# Redesigning a minibinder for a Eubacterium DUF7698 family protein

Target, a DUF7698 family protein from Eubacterium: MKKIKLFEDLEKGIVNYKEVKFNNTLYVAYQHAKQSGNDLIDFDEVIWDRDVEDIMDFCKENDIKQFTISSTYSSLIETVALFEENGAKLRGLTKTKSCIKDYMTGEPKMIPAFLMVI

Starting minibinder: GMTENQIVLEIIVVTHYIGKFAYRVERDLERTGGRITERVIEDLDFIERNLERLEELIAELNQ

Predicted complex (target, then binder):
């Protein structure tokens, strides 16, 4: 997982959380990618149109060319359409490591996700 | 101990997961007419773990 300077500085206390504004969805995705070892960062809940813009800006700022979306309750057709308006393309289905462990193995459950490319 | 930054960041993550999986449990139960599936059990277990972590974080705030 690529290191993200803002989030590392926040975790280390170099930057005070009261002095910056960041989208919580981005931090959750970053933290999950670190913990899971996912090759591609997964944005699991894209609830607001602003989340799409923030994700695309984040990817541009951090030279991220591919990511996944594993959202389980949002309207994915509209979400994908909005990503495509913002410069990403749906490439297909893939699997990503979730935050839930497989009961039998103790390993992260692999869940379906959309592969998005910029 | 944890810094205030660390506590706030962990609260953000924990509350995100509690909300996400609570919503999914509600949706699943609506879809199945109240039948408790394996996924509902797994989601409830994950919610419980996050609630336990949240209690620890609240204790850290009170120190």
């Amino acid at each position: 997982m690529k290191k993200i300077k803002l989030f590392e500085d926040l975790e280390k206390g170099i930057v005070n959380y009261k002095e910056v504004k960041f989208n919580n969805t981005l931090y959750v995705a970053y933290q999950h990618a670190k913990q899971s070892g996912n090759d591609l960062i997964d944005f699991d809940e894209v609830i607001w149109d602003r989340d799409v813009e923030d994700i695309m800006d984040f990817c541009k700022e951090n030279d991220i060319k591919q990511f996944t979306i594993s959202s389980t309750y949002s309207s994915l057709i509209e979400t994908v359409a909005l990503f495509e308006e913002n410069g990403a393309k749906l490439r297909g289905l893939t699997k990503t490591k979730s935050c839930i462990k497989d009961y039998m193995t103790g390993e992260p459950k692999m869940i379906p996700a959309f592969l998005m490319v910029i | 101990g944890m810094t205030e930054n660390q506590i706030v960041l962990e609260i953000i993550v924990v509350t995100h997961y509690i909300g996400k999986f609570a919503y999914r449990v509600e949706r699943d139960l609506e879809r199945t007419g109240g039948r408790i599936t394996e996924r509902v059990i797994e989601d409830l277990d994950f919610i419980e773990r996050n609630l336990e972590r949240l209690e620890e974080l609240i204790a850290e705030l009170n120190q």

All structures and binding effects described here come from computation, with no experimental measurement.

## Trial 1: N5Q and D28E

Binder N5 hydrogen-bonded to the backbone of target L10, V15 and Y17, while binder D28 had no stable contact. Lengthened by N5Q and D28E, the variant ranked higher than the start and became the current lead. Q5 kept the backbone bonds, and binder E28, R24 and R39 now rested against target Y73. Closer packing around that ring may explain the gain, though neither replacement was tested alone.

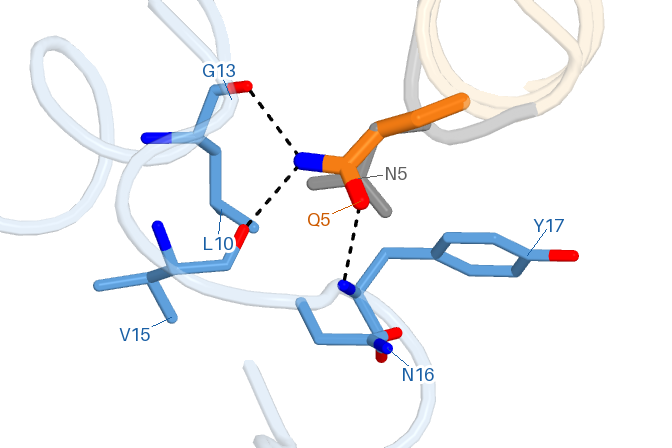
N5Q near target L10, V15 and Y17, with the old side chain gray, the new one orange and target residues blue. Each close-up shows one of several predicted models, with close polar atoms joined by dashes; only those that persist from model to model count as bonds in the text.

## Trial 2: R27S and E28Q

Binder R27 formed a salt bridge with target E45, and binder E28 lay against target Y73. With R27S and E28Q the predicted effect was neutral, and the current lead stayed. S27 only grazed target Y73, while Q28 kept the packing and added a hydrogen bond to it. Either the salt bridge mattered little or the new bond offset its loss.

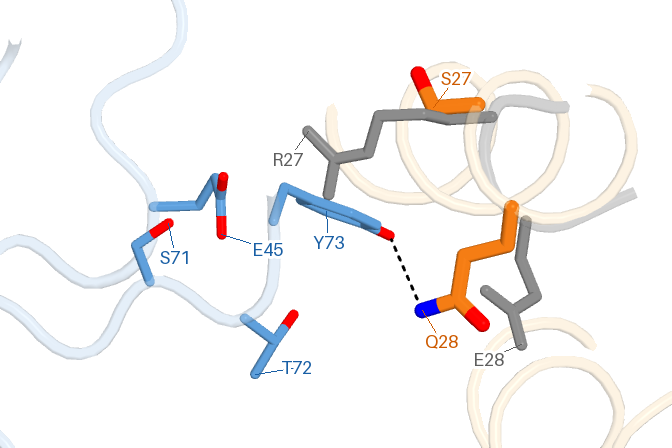
R27S and E28Q beside target E45, T72 and Y73.

## Trial 3: Q5N and V40I

Q5N restored the binder's original backbone-bonding asparagine, and V40I enlarged a valine that brushed target Y73. The pair scored below the current lead. N5 made the same hydrogen bonds, but I40 had no lasting contact, and binder R24, E28 and R39 no longer packed against target Y73. That loss is a plausible cause, and either replacement could have produced it.

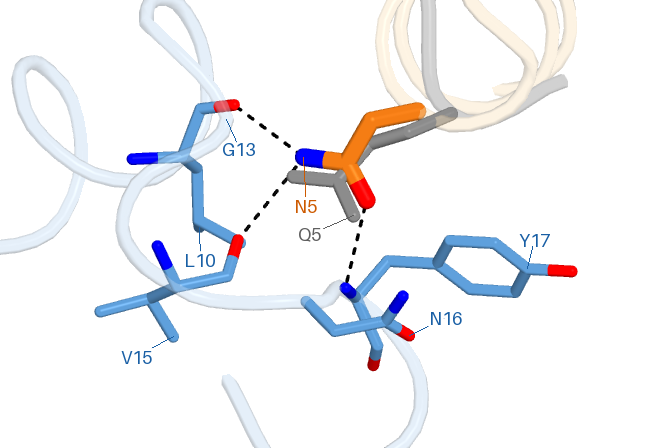
Q5N with target L10, V15, N16 and Y17.

## Trial 4: E4A and L9W

Binder E4 hydrogen-bonded to target Y17 and paired with target K18, while binder L9 nestled against target L10 and Y27. E4A and L9W together were expected to reduce affinity sharply. The variant could not be placed reliably on the target, so its contacts are unknown. Tryptophan may have been too bulky for the leucine's space, with the missing salt bridge a possible further cost.

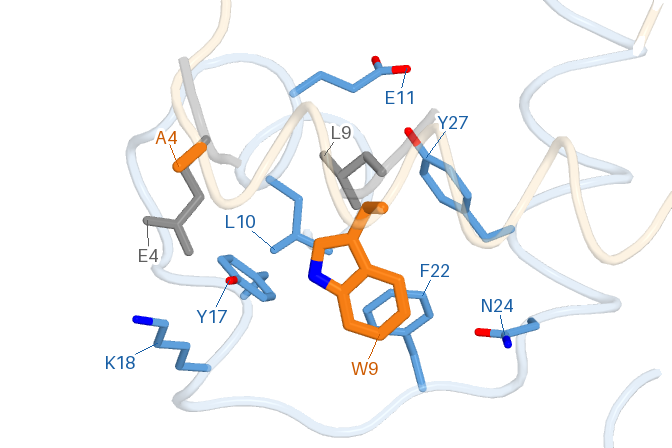
L9W and E4A, overlaid on the earlier design's pose, near target L10, Y17, K18 and Y27.

## Trial 5: E4Q and K20G

E4Q neutralized the binder's partner for target K18. K20G removed a lysine that lay along target D44 and I47 and formed a salt bridge with D44. The variant ranked lower. Q4 scarcely reached target Y17 and G20 only skimmed target E45, although binder H16 gained a hydrogen bond to E45. Losing the charge pairs probably hurt, and glycine also tends to destabilize helices.

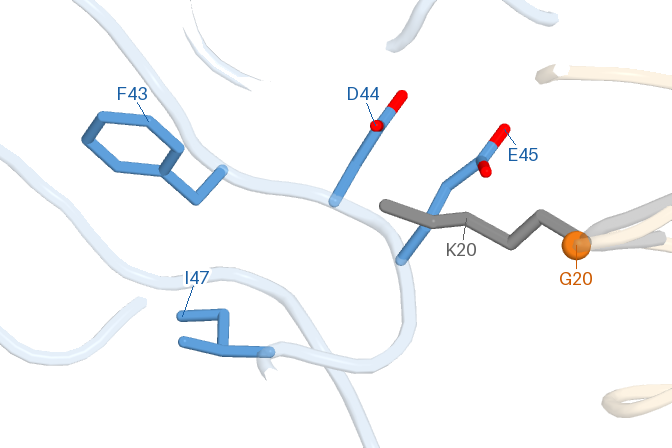
K20G alongside target D44, E45 and I47.

## Trial 6: Y17F, Y23N, R27K and E42W

Binder Y17 touched target V28 and C99, and binder Y23 touched target I47. Binder R27 and E42 formed salt bridges with target E45 and K109, respectively. The combination of Y17F, Y23N, R27K and E42W was computed to be strongly unfavorable.

F17 and K27 kept their partners, but N23 lost contact, and W42 lay against target Y103 with no salt bridge. Binder K20 and F46 also parted from target I47 and I100, respectively. This makes positions 23 and 42 the likelier sources of the drop.

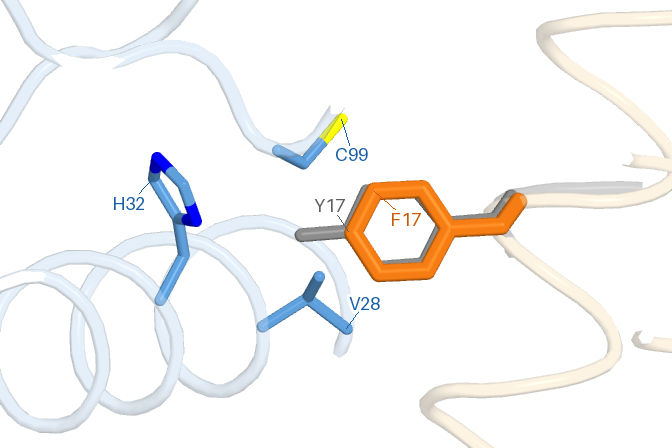
Binder Y17F near target V28, H32 and C99.

## Trial 7: L9E and R39I

L9E placed a charge where the binder met target L10 and Y27. R39I replaced a second-helix arginine that hydrogen-bonded to target T72 and Y73 and leaned on the Y73 ring. The variant scored far below the current lead, and no dependable binding arrangement emerged. Burying a carboxylate among nonpolar groups is probably costly, and isoleucine cannot supply arginine's side-chain hydrogen bonds.

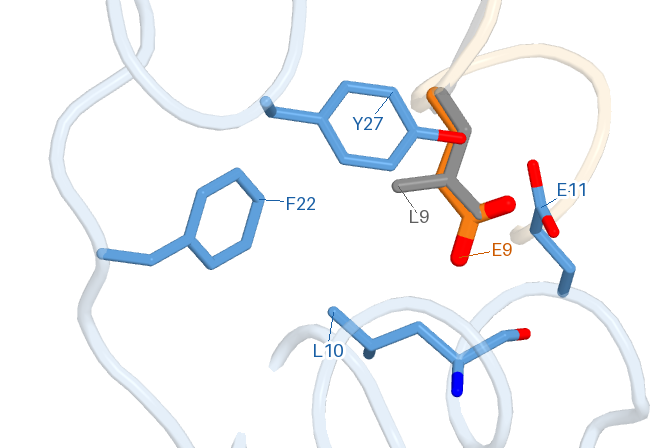
L9E, superimposed on the earlier design's pose, with target L10, E11, F22 and Y27.

## Trial 8: E4L, V13I, Y17M and F21L

Along the binder's first helix, E4 paired with target K18, V13 touched target Y27 and V28, Y17 touched target V28 and C99, and F21 covered target C99 and I100. The predicted effect of E4L, V13I, Y17M and F21L was negative.

I13 additionally reached target Q31, and M17 settled on target C99 and I100, but L4 lost contact and L21 hardly met I100. Binder F46 also left target C99. Broad aromatic rings may cover this loop better than aliphatic side chains do, though the individual effects cannot be separated.

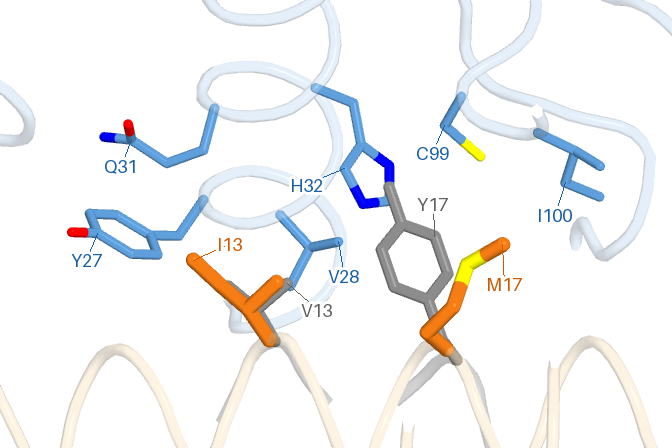
Binder V13I and Y17M near target Y27, V28, Q31, C99 and I100.

## Trial 9: E26A and I41R

Neither binder E26, on the first helix, nor I41, on the second, consistently touched the target. E26A with I41R was expected to enhance affinity, and both were carried into the current lead. The new side chains also stayed clear of the target, while binder R24 gained a salt bridge to target D44. Any benefit was presumably indirect: alanine favors helices, and a less negative binder may suit the target's acidic D44 and E45.

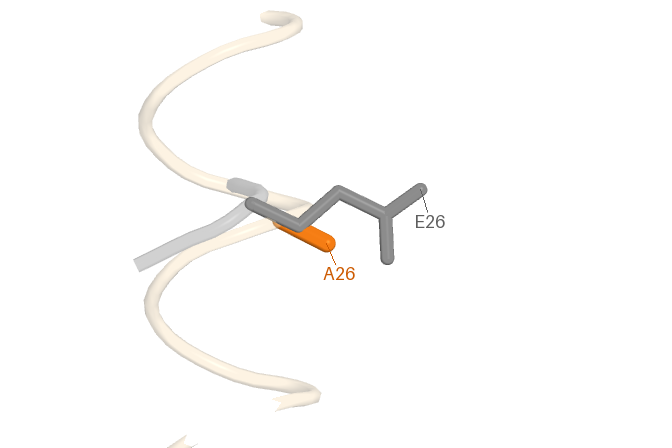
E26A, with no target residue near enough to be shown.

## Trial 10: K20R and F21I

K20R kept the positive charge of the binder lysine paired with target D44, and F21I removed the ring covering target C99 and I100. This variant ranked lower than the current lead. R20 still lay along target D44 and I47 but formed no salt bridge, and I21 made no persistent contact. Geometry and reach therefore seemed to matter, beyond charge and hydrophobicity.

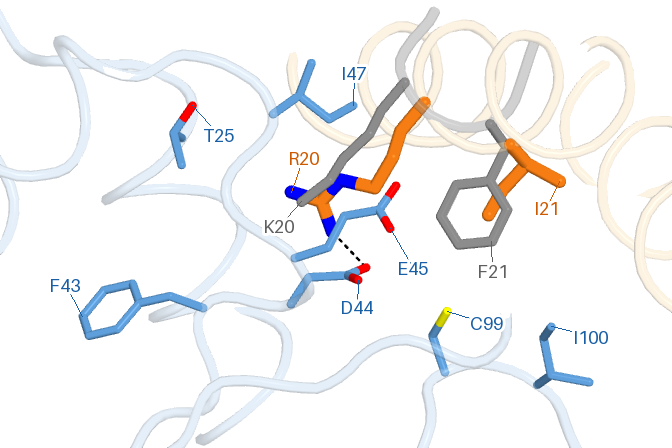
K20R and F21I with target D44, I47, C99 and I100.

## Trial 11: Y23M and R49M

Binder Y23 rested on target I47, whereas binder R49 had no regular partner on the target. Y23M and R49M were computed to be unfavorable together. M23 contacted target W48 instead, and M49 remained out of contact. Flexible methionine may be a poor substitute for the tyrosine ring, although an indirect effect from position 49 is also possible.

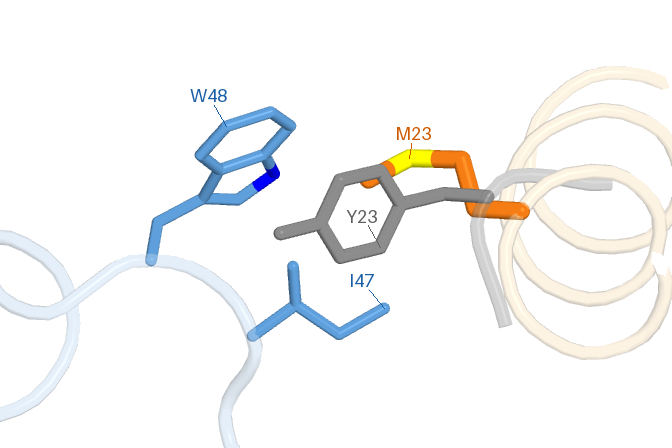
Y23M next to target I47 and W48.

## Trial 12: Q5L, K20F, Y23M and R49L

Binder Q5 bonded to the target backbone, K20 paired with target D44, Y23 touched target I47, and R49 had no stable contact. After Q5L, K20F, Y23M and R49L, the predicted effect was strongly negative. The binder's placement was too uncertain to assign contacts. Leucine and phenylalanine lack polar side-chain groups, so anchors in separate parts of the interface were probably lost at once.

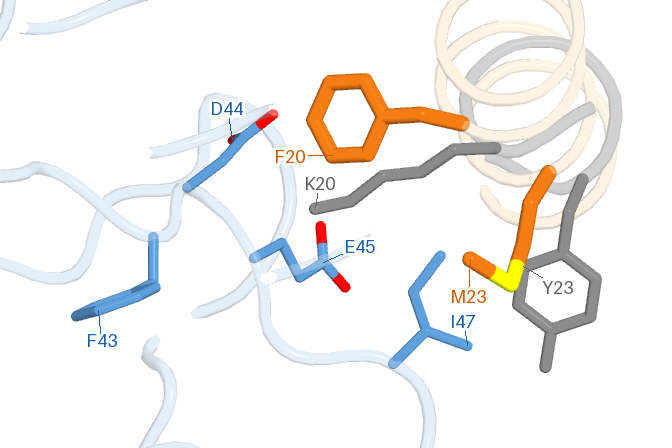
K20F and Y23M, laid over the earlier design's pose, near target D44, E45 and I47.

## Trial 13: V8I, E10D, E30R and R49Q

Binder V8 sat against target Y17, while binder E10, E30 and R49 had no lasting target contacts. With V8I, E10D, E30R and R49Q, the variant scored above the current lead and took its place. I8 still met target Y17, and the other new residues stayed off the interface. Isoleucine's extra carbon may fit the ring more snugly, but the contacts do not reveal which replacement helped.

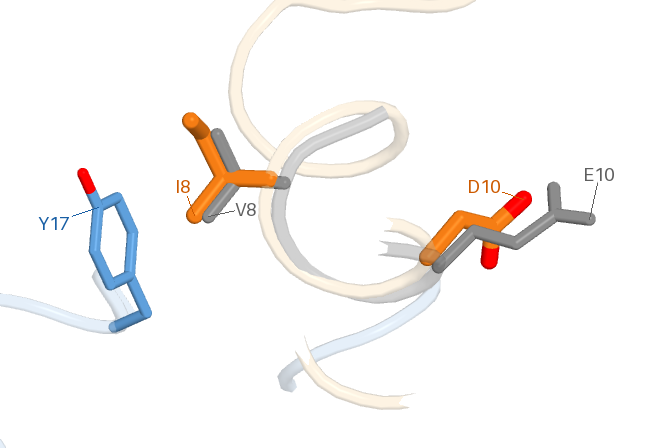
V8I and E10D, shown with target Y17.

## Trial 14: R27E and E42K

R27E and E42K reversed the binder charges paired with target E45 and K109, respectively; E42 also touched target I100. The replacements were expected to reduce affinity. E27 had no stable partner, and K42 sat close to the similarly positive target K109. Since the salt bridge at position 27 had been lost without net cost in trial 2, repulsion at position 42 is a reasonable suspect, though E27 may also have been repelled.

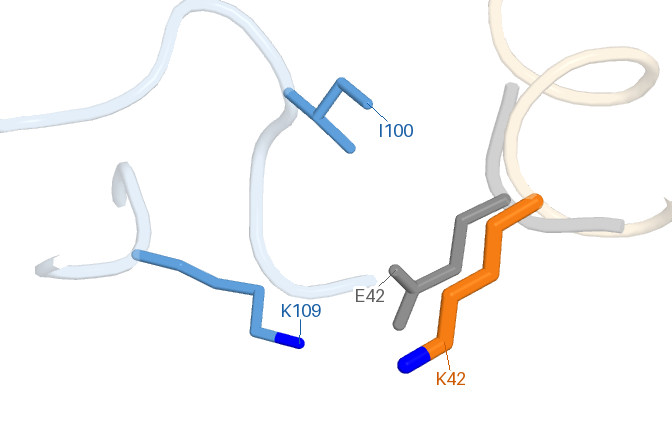
E42K beside target I100 and K109.

## Trial 15: L9F and K20F

L9F and K20F put aromatic rings where the binder's leucine met target L10 and Y27 and its lysine met target D44 and I47. The variant ranked far lower, with no trustworthy model of the complex. Crowding at position 9 and removal of the salt bridge to target D44 would both fit the earlier trials.

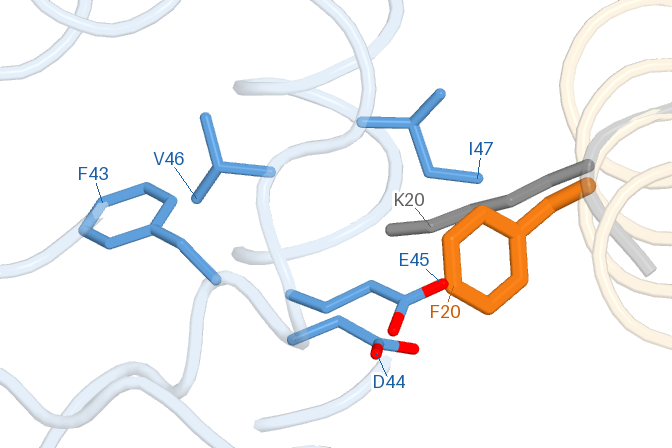
K20F, overlaid on the earlier design's pose, with target D44, E45 and I47.

## Trial 16: I8Q and R24E

Binder I8 contacted target Y17. Binder R24 formed a salt bridge with target D44, hydrogen-bonded to T72 and lay against Y73. I8Q with R24E was computed to be highly unfavorable. Q8 still touched target Y17, but E24 only brushed target T72, and binder V13, H16 and K20 each lost some packing. An acid near target D44 was probably repelled, and a polar residue at position 8 may have added to the cost.

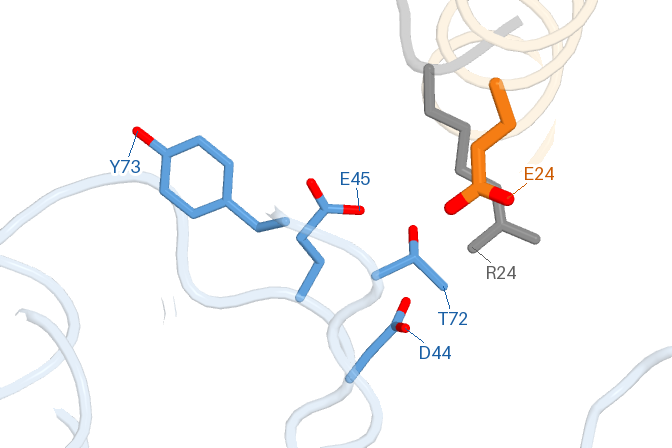
R24E near target D44, E45, T72 and Y73.

## Trial 17: Q5E and F21R

Q5E turned the binder's backbone-bonding amide into an acid, and F21R replaced the ring on target C99 and I100. The variant scored below the current lead. E5 hydrogen-bonded to target N16 but lost the bonds to target L10, V15 and Y17, as might be expected without an amide donor. R21 paired with target D44, and binder R24 with target E45. These new salt bridges apparently did not compensate for what was lost.

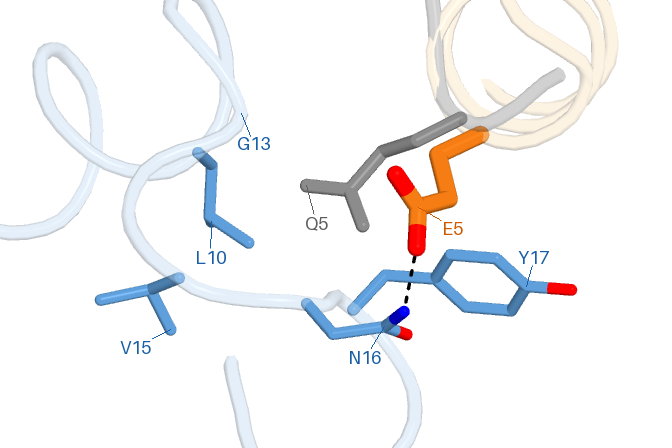
Q5E among target L10, V15, N16 and Y17.

## Trial 18: Q5S and L9F

Q5S shortened the binder side chain that reached the target backbone, while L9F enlarged the one against target L10 and Y27. The predicted effect was large and negative. S5 touched target Y17 without the backbone bonds, and F9 contacted target L10, Y17, F22 and Y27. Serine was probably too short, and the ring's wider contacts may have reflected crowding.

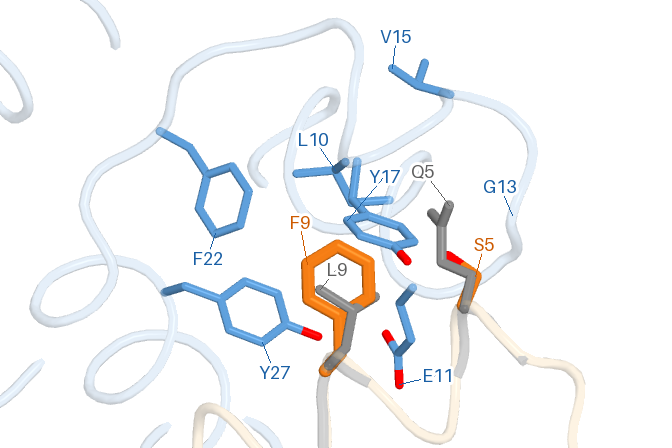
L9F and Q5S with target L10, V15, Y17, F22 and Y27.

## Trial 19: R24F and R27Q

Binder R24 engaged target D44, T72 and Y73, and binder R27 paired with target E45. With R24F and R27Q, the variant ranked lower. F24 lay against target E45, I47 and Y73, Q27 lost contact, and binder R39 and V40 gave up interactions around target T72 and Y73. Nonpolar packing seemed an incomplete substitute for charge pairing on this acidic surface.

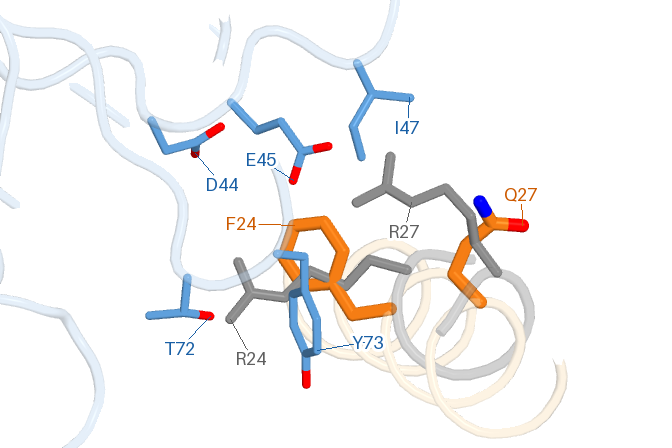
R24F and R27Q beside target D44, E45, I47, T72 and Y73.

## The final design

The best design was the lead from trial 13, which ranked far higher than the start in the predictions. It carried N5Q and D28E from trial 1, E26A and I41R from trial 9, and V8I, E10D, E30R and R49Q from trial 13.

Final sequence: GMTEQQIILDIIVVTHYIGKFAYRVARELRRTGGRITERVREDLDFIEQNLERLEELIAELNQ

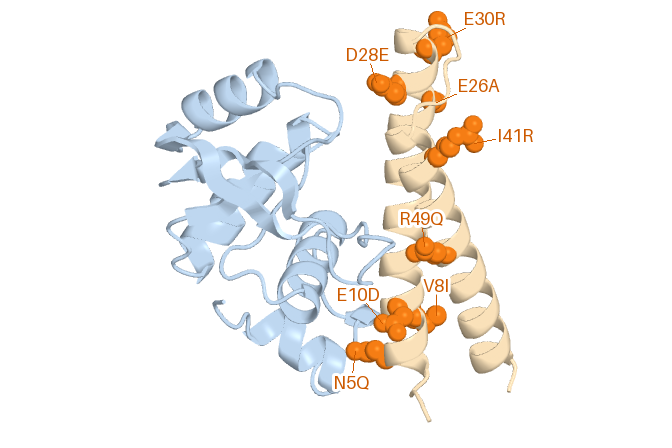
The final complex, with the target pale blue, the binder pale orange and side chains that differ from the start as orange spheres.

## What this target wants from a binder

Every trial combined replacements, so preferences at single positions are inferences. Near the start of the binder's first helix, the predictions favor an amide at position 5, preferably glutamine, to bond with the backbone of target L10, V15 and Y17. Beside it, they favor medium-sized aliphatic residues: binder I8 against target Y17, and binder L9 against target L10 and Y27.

Farther along, they favor positive K20 and R24 on the binder facing target D44, with binder R27 appearing less essential. Aromatic binder residues cover the nearby nonpolar surface, with Y17, F21 and F46 around target V28, C99 and I100, and Y23 on target I47 and W48. Binder R24, E28, R39, V40 and D43 surround target Y73, and acidic binder E42 complements target K109.

Overall, the predictions favor modest extensions at the interface, along with some changes outside it. They argue against bulky or charged residues at binder position 9, losing the amide at 5 or the lysine at 20, removing the rings at 21 and 23, and reversing the charges at 24 and 42.